# Tuning an antibody Fv against a DUF4180 protein

The starting design is an antibody Fv that sits on a mostly helical surface of a DUF4180 domain-containing protein from Bacillota.

Target: MNYRVVNKNNVKYIEFASEAWKLSSEQDVVDCISICMEKDIYTIIFPSKVLSEDFFNLKTRLAGMALQKFINYHVKVAVIIEDEEQYNDRFKEMIMEANKGNNFRTFKNIQEAEIWISKL

Starting design: VH: QITLKESGPTLVKPTQTLTLTCTFSGFLFSKSRVNISWIRQPPGKALEWLASIFWNGYKVNNPSLKSRLTVTKDTSKNQVVLTMTNMDPVDTATYYCARHPLLIQLLGNEVVWGQGTLVTVSS VL: DIQMTQSPSSLSTSVGDRVTITCRASQGIYKYLAWYQQKPGKAPKLLIYAADKLQSGVASRFSGSGSGTDFTFTISSLQPEDVATYFCQQLFSPELTFGQGTKLEIK

Structure prediction before any mutation:
């Protein structure tokens, strides 16, 4: 699991890298929370490439479990999604509902995500 | 063998502050991805979770008791300490500490309870 | 808080009988559920974790099933040493919660 700590101008978060790792299991979700605890940073940015096909397939229940775990552990999550049209309707509905709250949001680019994090 | 042991007074008077210590054997709390929970059981009644502290110092308190509870860790002594203020006879219970891994569904043998200590609150 | 509703509160049955105890969570907890046995004066003993996985060293007559909100604990053939209180615990959220318990007795 590859990640980096970003700390700049009132913005702190953990950014996960996609090259060797994907969030594909509940073990991976708990590992992300553990890293937040170890670094004392409760804000995450995921590039969409870090998220597995199982995450985007709501029949696996991985995304629902992940969102609820992050909420329960007070971890705020941003996902960078450049093109929502490539995802199925059920996933789009889930993120549309999640975007109404302040715990899990999607953004087209990292700059928009950082603006949201700065207001948390 | 992983063990937890509760220690502290067995009798306190109403309004006094209770301090209980959980001492660990067989693992180092600061180097394990676990939490330590304090749980009590009044005689003949259900278990009630009080508070948890994670290896990194993250804390969660039962909201119905949060103003009365403080949980801390002492890494050098491999201990967790519960402080509960303004004790009342209704707080008479057996007090347990328990270890939980962050991922209980993968490592079932990592859940360990102490033997418990009965704390009686009376004049 | 995730509330756990356990039933029945007590059960009296015969050696050799099948025992069934249920827990319902107030919201989905996936498989983050444990079942415990507690004998008088003793700490709880973990029997089942992750809803359906048998703890090491626990007799095979004990089992669990379910996911989401509805969970079942079963003793396939009751033995005299199984007289105890049984309860569930959710571990999905860091605010741990327990079922109220089921006192199991032999007729």
């Amino acid at each position: 699991m590859n990640y980096r700590v970003v700390n700049k101008n009132n913005v702190k978060y953990i950014e996960f890298a996609s090259e060797a790792w994907k969030l594909s299991s509940e073990q991976d979700v708990v590992d992300c929370i553990s890293i937040c605890m170890e670094k004392d940073i409760y804000t995450i940015i995921f590039p969409s490439k870090v998220l597995s096909e199982d995450f985007f397939n709501l029949k696996t229940r991985l995304a629902g479990m992940a969102l609820q775990k992050f909420i329960n552990y007070h971890v705020k999550v941003a996902v960078i999604i450049e093109d929502e049209e490539q995802y199925n309707d059920r996933f789009k509905e889930m993120i549309m509902e999640a975007n109404k709250g302040n715990n899990f949001r999607t953004f087209k680019n990292i700059q928009e995500a950082e603006i949201w994090i700065s207001k948390l | 063998q992983i063990t937890l042991k509760e220690s502290g007074p067995t009798l306190v008077k109403p309004t006094q502050t209770l301090t209980l210590t959980c001492t660990f054997s067989g693992f180092l709390f600061s180097k394990s991805r676990v939490n330590i929970s304090w749980i009590r059981q009044p005689p003949g009644k259900a278990l009630e979770w009080l508070a948890s502290i994670f290896w990194n110092g993250y804390k969660v308190n039962n909201p119905s008791l949060k103003s009365r509870l403080t949980v801390t860790k002492d890494t050098s002594k491999n201990q967790v300490v519960l402080t509960m203020t303004n004790m009342d006879p209704v707080d008479t219970a057996t007090y347990y500490c328990a270890r939980h891994p962050l991922l209980i569904q993968l490592l079932g043998n990592e859940v360990v309870w102490g033997q418990g200590t009965l704390v009686t609150v009376s004049s | 808080d995730i509330q756990m509703t356990q039933s029945p509160s007590s059960l009296s049955t015969s050696v050799g009988d099948r025992v069934t105890i249920t827990c319902r969570a107030s919201q989905g907890i996936y498989k983050y559920l444990a079942w415990y046995q507690q004998k008088p004066g003793k700490a709880p003993k973990l029997l089942i974790y992750a809803a359906d996985k048998l703890q090491s060293g626990v007799a095979s007559r004990f089992s669990g099933s379910g996911s989401g909100t509805d969970f079942t604990f079963t003793i396939s053939s009751l033995q005299p040493e199984d007289v105890a209180t049984y309860f569930c615990q959710q571990l999905f959220s860091p605010e741990l919660t327990f079922g109220q318990g089921t006192k199991l007795e032999i007729k």

Every structure and effect described here comes from computational prediction, not measurement. Binder residues carry HC (heavy chain) or LC (light chain), unprefixed residues are the target's, and numbering is sequential along each chain.

HC R33 forms salt bridges with D31 and E38, CDR-H2 gathers around M37, and two CDR-H3 leucines cover V30. The light chain lays aromatic rings against E26, M65 and K69. Each round modifies the template, meaning the best design so far.

## Round 1: HC R33→G

Glycine replaces an arginine that pairs with D31 and E38 and rests on S34. The variant is predicted to bind more weakly than the template. HC G33 makes no lasting contact, so the likely cost is leaving two acidic side chains without a positive partner.

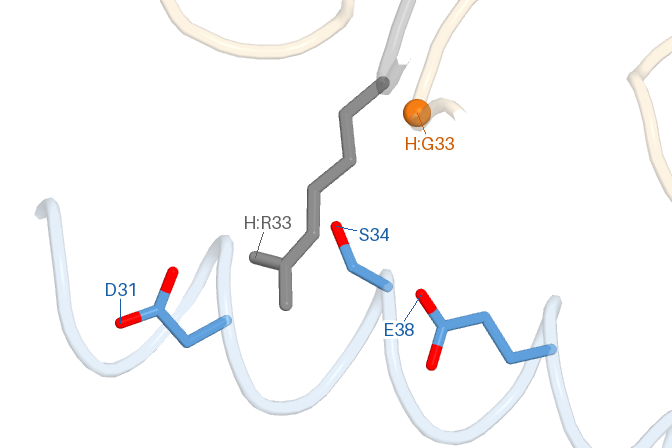
HC R33→G near D31, S34 and E38, with the old side chain gray, the new one orange and target residues blue. These views use one predicted model apiece and draw its polar contacts as dashes; the text counts only contacts that most of the models share.

## Round 2: HC F54→Y + HC Y58→K + LC Y32→W

Both original HC rings touch M37, and HC F54 also reaches Y73. LC Y32 hydrogen-bonds to E26 and leans on K69. In silico, the combination underperforms badly. No reliable bound arrangement emerges, so contacts cannot explain the loss.

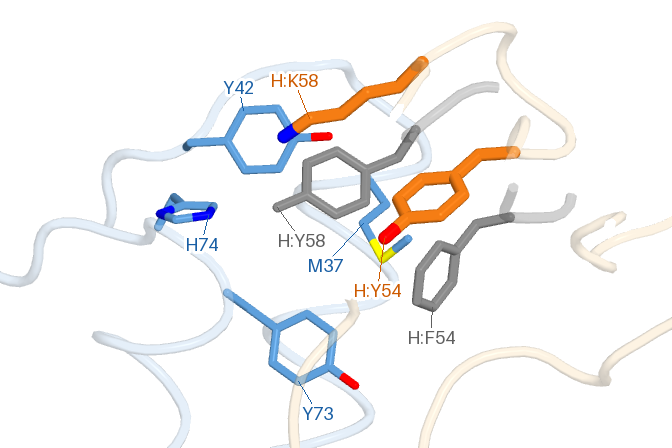
HC Y58→K and HC F54→Y with M37, Y42, Y73 and H74.

## Round 3: HC Y58→L + LC Q27→T + LC F92→T

HC Y58 lies against M37, and LC Q27 grazes Q68. LC F92 spans M65, Q68 and K69, with its backbone hydrogen-bonded to K69. This variant is predicted to bind far more weakly, and its placement is uncertain. Losing two aromatic surfaces may be responsible, but the substitutions cannot be separated.

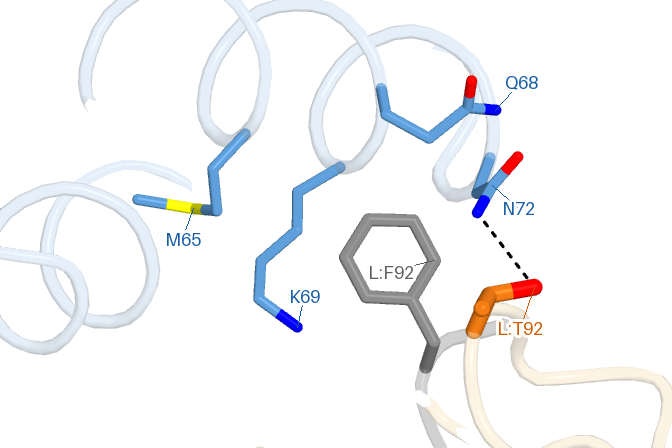
LC F92→T with M65, Q68, K69 and N72.

## Round 4: HC N56→T

The asparagine touches M37 and hydrogen-bonds to its backbone. Threonine outperforms it in silico, and this design becomes the template.

HC T56 gives up that bond and fits against both M37 and E38. Meanwhile HC Y58 gains Y42, and HC L102 leaves Y73. A compact, branched side chain may offer packing here that is worth more than the hydrogen bond.

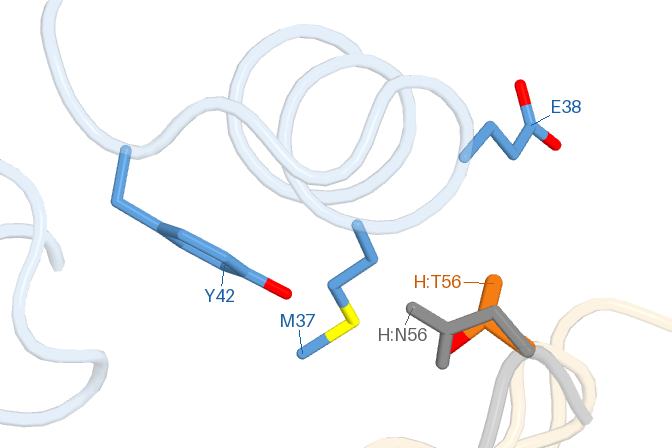
HC N56→T beside M37, E38 and Y42.

## Round 5: HC Y58→N + LC F92→Y

HC Y58 now contacts M37 and Y42, while LC F92 still covers M65, Q68 and K69. The pair underperforms by a wide margin in silico. Without a dependable model of the complex, this round alone cannot assign the loss to either substitution.

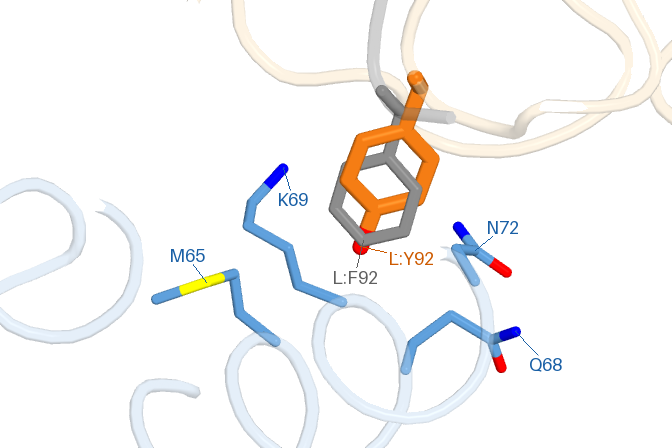
LC F92→Y, one of the two substitutions, with M65, Q68, K69 and N72.

## Round 6: LC F92→Y

Made alone, this substitution adds just a hydroxyl to the ring lying across M65, Q68 and K69. The Fv is predicted to bind much more weakly.

LC Y92 keeps Q68 and K69 but trades packing against M65 for a hydrogen bond to its backbone. LC Q27 also loses a hydrogen bond to Q68. The polar tip probably disturbs a close nonpolar fit, which could also account for round 5.

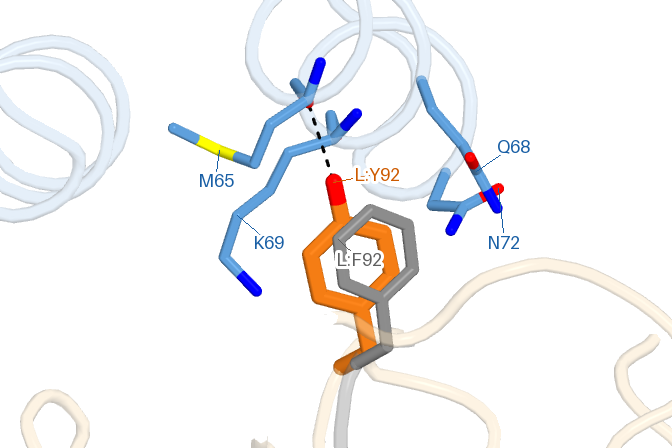
LC F92→Y alone, with M65, Q68, K69 and N72.

## Round 7: HC R33→N + LC F92→P

This round replaces both the arginine bridging D31 and E38 and the ring over M65, Q68 and K69. The result underperforms the template in silico.

HC N33 hydrogen-bonds to Q27 and touches V30, while LC P92 only brushes N72 and Y73. HC W55 comes away from M37 and E38. New hydrogen bonds from the CDR-H3 backbone to E26 and K69 apparently cannot repay the lost salt bridges and packing.

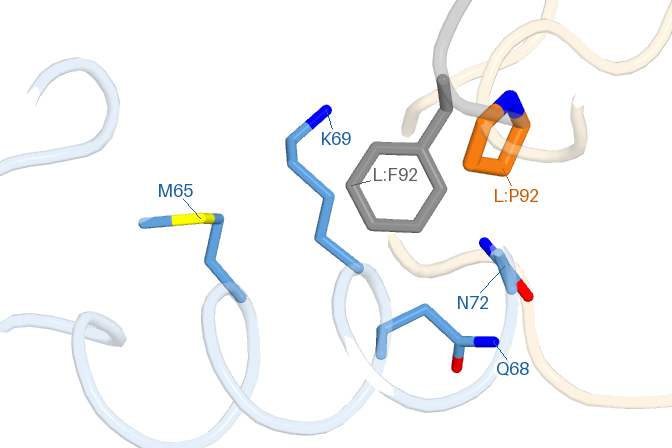
LC F92→P among M65, Q68, K69 and N72.

## Round 8: HC Q105→Y + LC F92→D

HC Q105 scarcely reaches E26, whereas LC F92 lies along M65, Q68 and K69. With both replaced, the design is predicted to bind more weakly.

HC Y105 settles against E26. LC D92 forms a salt bridge with K69 and hydrogen bonds with Q68 and N72, but leaves M65. Polar groups must shed water to pair up, which may be why these additions bring no net gain.

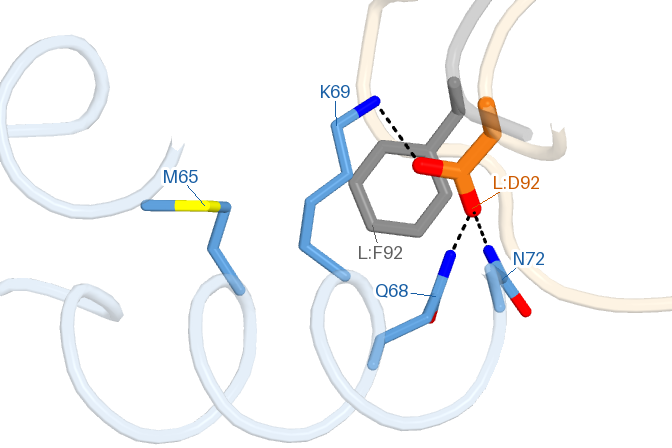
LC F92→D facing M65, Q68, K69 and N72.

## Round 9: HC S32→R + HC F54→Y

HC S32 has no persistent target contact, and HC F54 touches M37 and Y73. The variant is predicted to bind more tightly, so both substitutions enter the template.

The contacts leave the gain unexplained: HC Y54 keeps the same partners, and HC R32 finds none. Extra positive charge near an acidic patch might help, but neither change is tested alone.

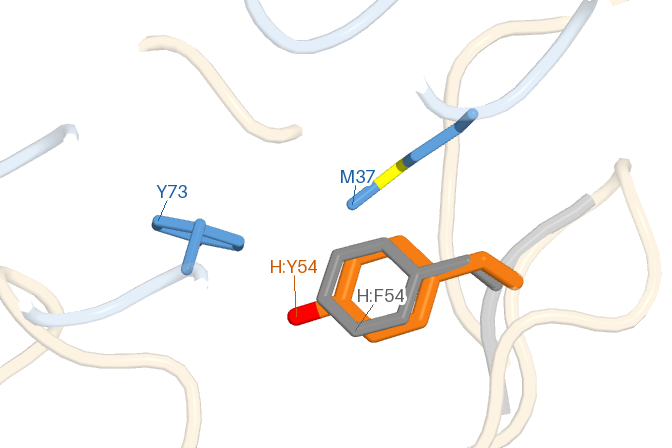
HC F54→Y against M37 and Y73.

## Round 10: HC R33→V + HC L107→A

HC R33 engages D31, S34 and E38, while HC L107 has no regular partner on the target. In silico, this pair underperforms.

HC V33 merely skims V30 and S34, HC A107 stays out of contact, and HC W55 loses its hold on E38. As in round 1, the missing salt bridges are the likeliest cause.

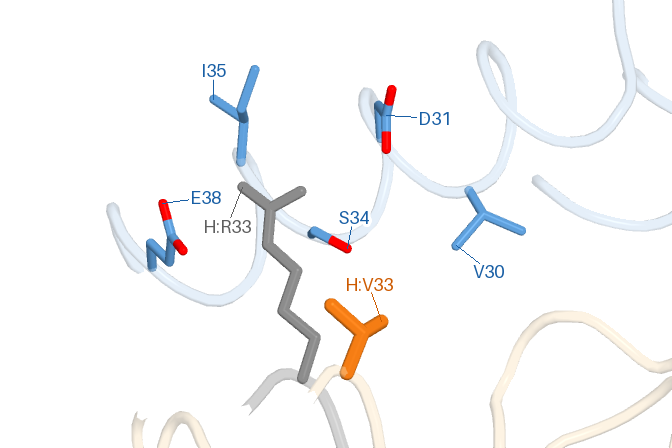
HC R33→V near V30, D31, S34 and E38.

## Round 11: HC N35→F

A large ring replaces an asparagine that makes no stable contact with the target. The design is predicted to bind more weakly.

HC F35 only just reaches M37 and Y73, while HC R33 loses S34 and E38, and HC Y54 loses Y73. The added bulk seems to unsettle useful neighbors while contributing little itself.

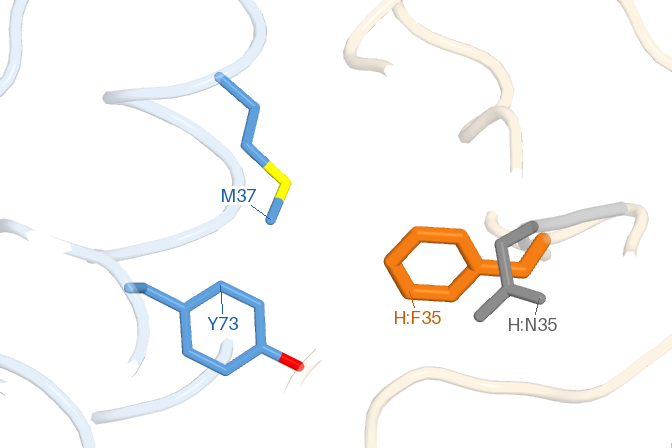
HC N35→F with M37 and Y73.

## Round 12: HC Y58→K + HC L106→E + LC Y32→W

HC Y58 rests on M37 and Y42, HC L106 has no consistent contact, and LC Y32 meets E26 and K69. Together the substitutions outperform the template in silico, and all three carry forward.

LC W32 retains both partners, including the E26 hydrogen bond, and adds V30. HC K58 still touches M37 and Y42, and HC E106 remains unengaged. Tryptophan's broader ring is a plausible contributor, though its effect is not isolated. Two of these substitutions also appear in round 2, which suggests that their value depends on the surrounding sequence.

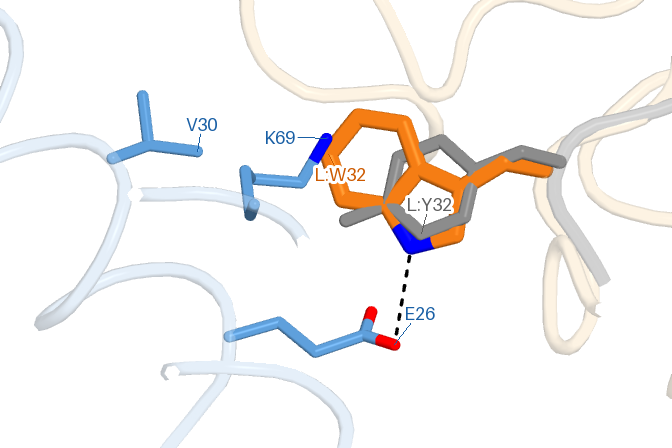
LC Y32→W beside E26, V30 and K69.

## Round 13: HC W55→L + HC L103→F + LC W32→R

HC W55 covers S34, M37 and E38, hydrogen-bonding to the last. HC L103 contacts E26, Q27 and V30, and LC W32 spans E26, V30 and K69. The variant is predicted to bind far more weakly.

The Fv shifts on the target. HC L55 disengages, HC F103 touches V30 and Y73, and LC R32 pairs with E26 and hydrogen-bonds to Q27. HC R33 loses D31. Removing two tryptophans may take away surfaces that hold the original orientation.

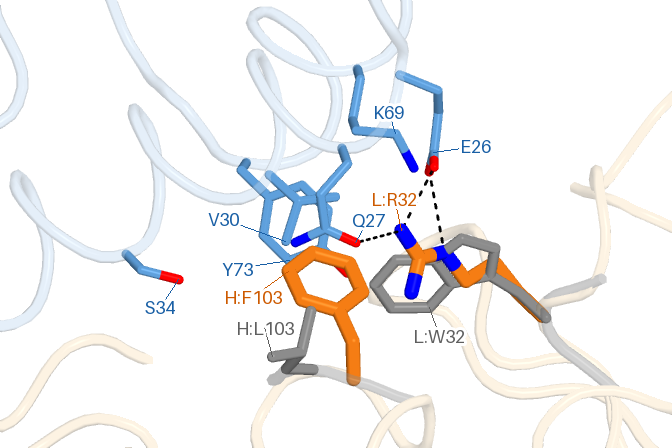
HC L103→F and LC W32→R near E26, Q27, V30 and Y73, with the old binder laid onto the new pose.

## Round 14: HC R33→L + HC T56→W + LC F92→Y

In this template, HC R33 contacts D31 and S34, HC T56 touches M37 and E38, and LC F92 covers M65, Q68 and K69. The trio underperforms severely in silico and cannot be placed with confidence. LC F92→Y is a suspect, given round 6, but the other two may contribute.

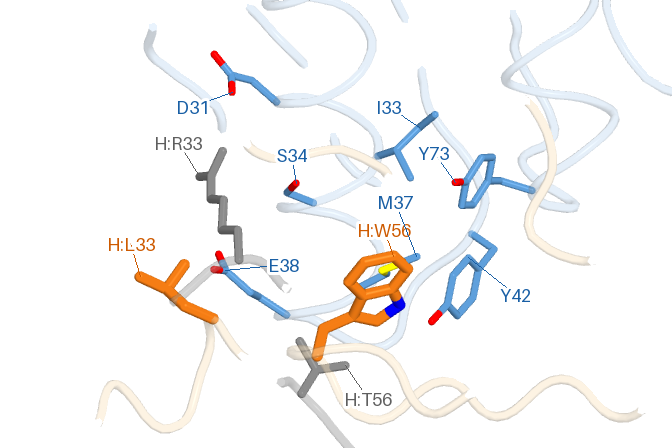
HC R33→L and HC T56→W near D31, S34, M37 and E38, with the variant laid onto the template's pose.

## Round 15: HC V34→I + HC I104→P + LC W32→Y

HC V34 has no firm contact, HC I104 grazes E26, and LC W32 engages E26, V30 and K69. This design is predicted to bind much more weakly.

LC Y32 keeps only K69, and neither new HC residue engages the target. HC K58 and HC L102 both lose M37. The smaller ring may matter, as may proline's constraint on the CDR-H3 backbone.

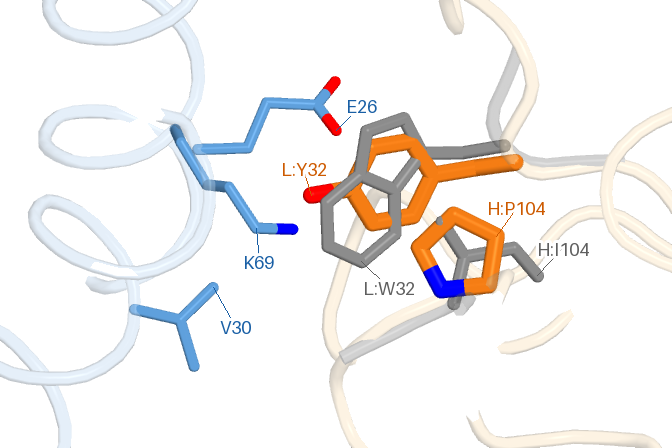
LC W32→Y and HC I104→P with E26, V30 and K69.

## Round 16: HC R33→G + HC N35→F + HC L103→D

HC R33 holds D31 and S34, HC N35 lacks a steady partner, and HC L103 touches E26, Q27 and V30. The variant performs about the same in silico, and the template stays.

HC G33 and HC F35 make no lasting contacts, and HC D103 keeps only V30. However, HC R32 now touches S34 and forms a salt bridge with E38. This neighboring arginine, absent in round 1, may stand in for the lost one, although it does not rescue round 10.

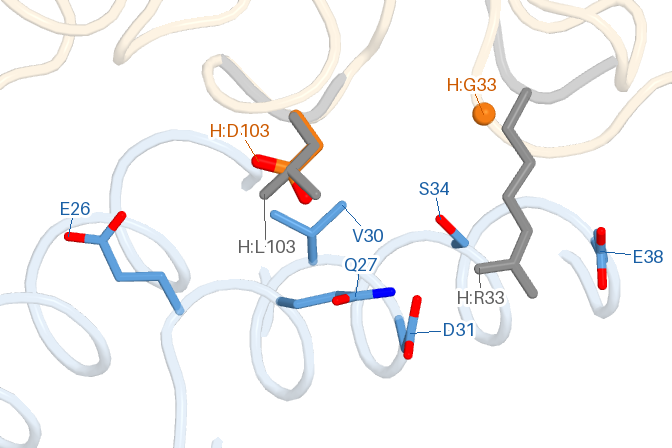
HC L103→D and HC R33→G near E26, Q27, V30, D31, S34 and E38.

## The final design and what this target favors

The best design comes from round 12 and is predicted to bind far more tightly than the start. It carries HC S32→R + HC F54→Y + HC N56→T + HC Y58→K + HC L106→E + LC Y32→W.

Final design: VH: QITLKESGPTLVKPTQTLTLTCTFSGFLFSKRRVNISWIRQPPGKALEWLASIYWTGKKVNNPSLKSRLTVTKDTSKNQVVLTMTNMDPVDTATYYCARHPLLIQELGNEVVWGQGTLVTVSS VL: DIQMTQSPSSLSTSVGDRVTITCRASQGIYKWLAWYQQKPGKAPKLLIYAADKLQSGVASRFSGSGSGTDFTFTISSLQPEDVATYFCQQLFSPELTFGQGTKLEIK

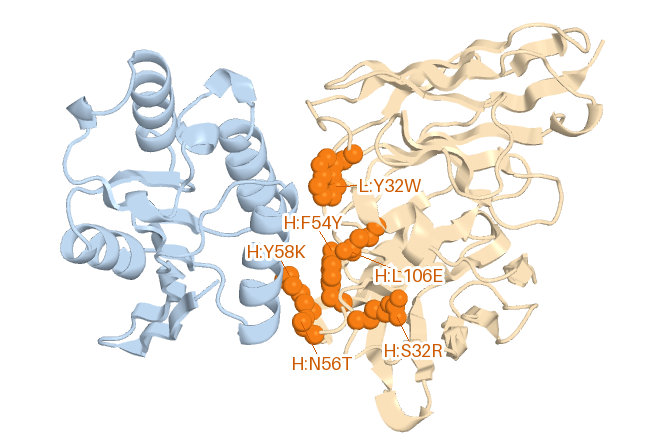
The final complex, with the target pale blue, the binder pale orange and side chains that differ from the start as orange spheres.

On the heavy chain, the predictions favor an arginine facing the acidic D31/E38 patch, usually HC R33. They also favor close packing around M37 from aromatic HC Y54 and HC W55, compact HC T56 and the long side chain of HC K58. HC L102 and HC L103 provide nonpolar cover for V30.

On the light chain, they favor phenylalanine at LC 92, across M65, Q68 and K69, and probably tryptophan at LC 32, joining E26, V30 and K69. Of the retained substitutions, only HC N56→T shows its benefit in isolation.

The predictions argue against a hydroxyl on LC F92, bulk added on its own at HC 35, and removing HC R33 without another positive charge taking over. On this surface, a new hydrogen bond or salt bridge seldom appears to compensate for lost aromatic packing.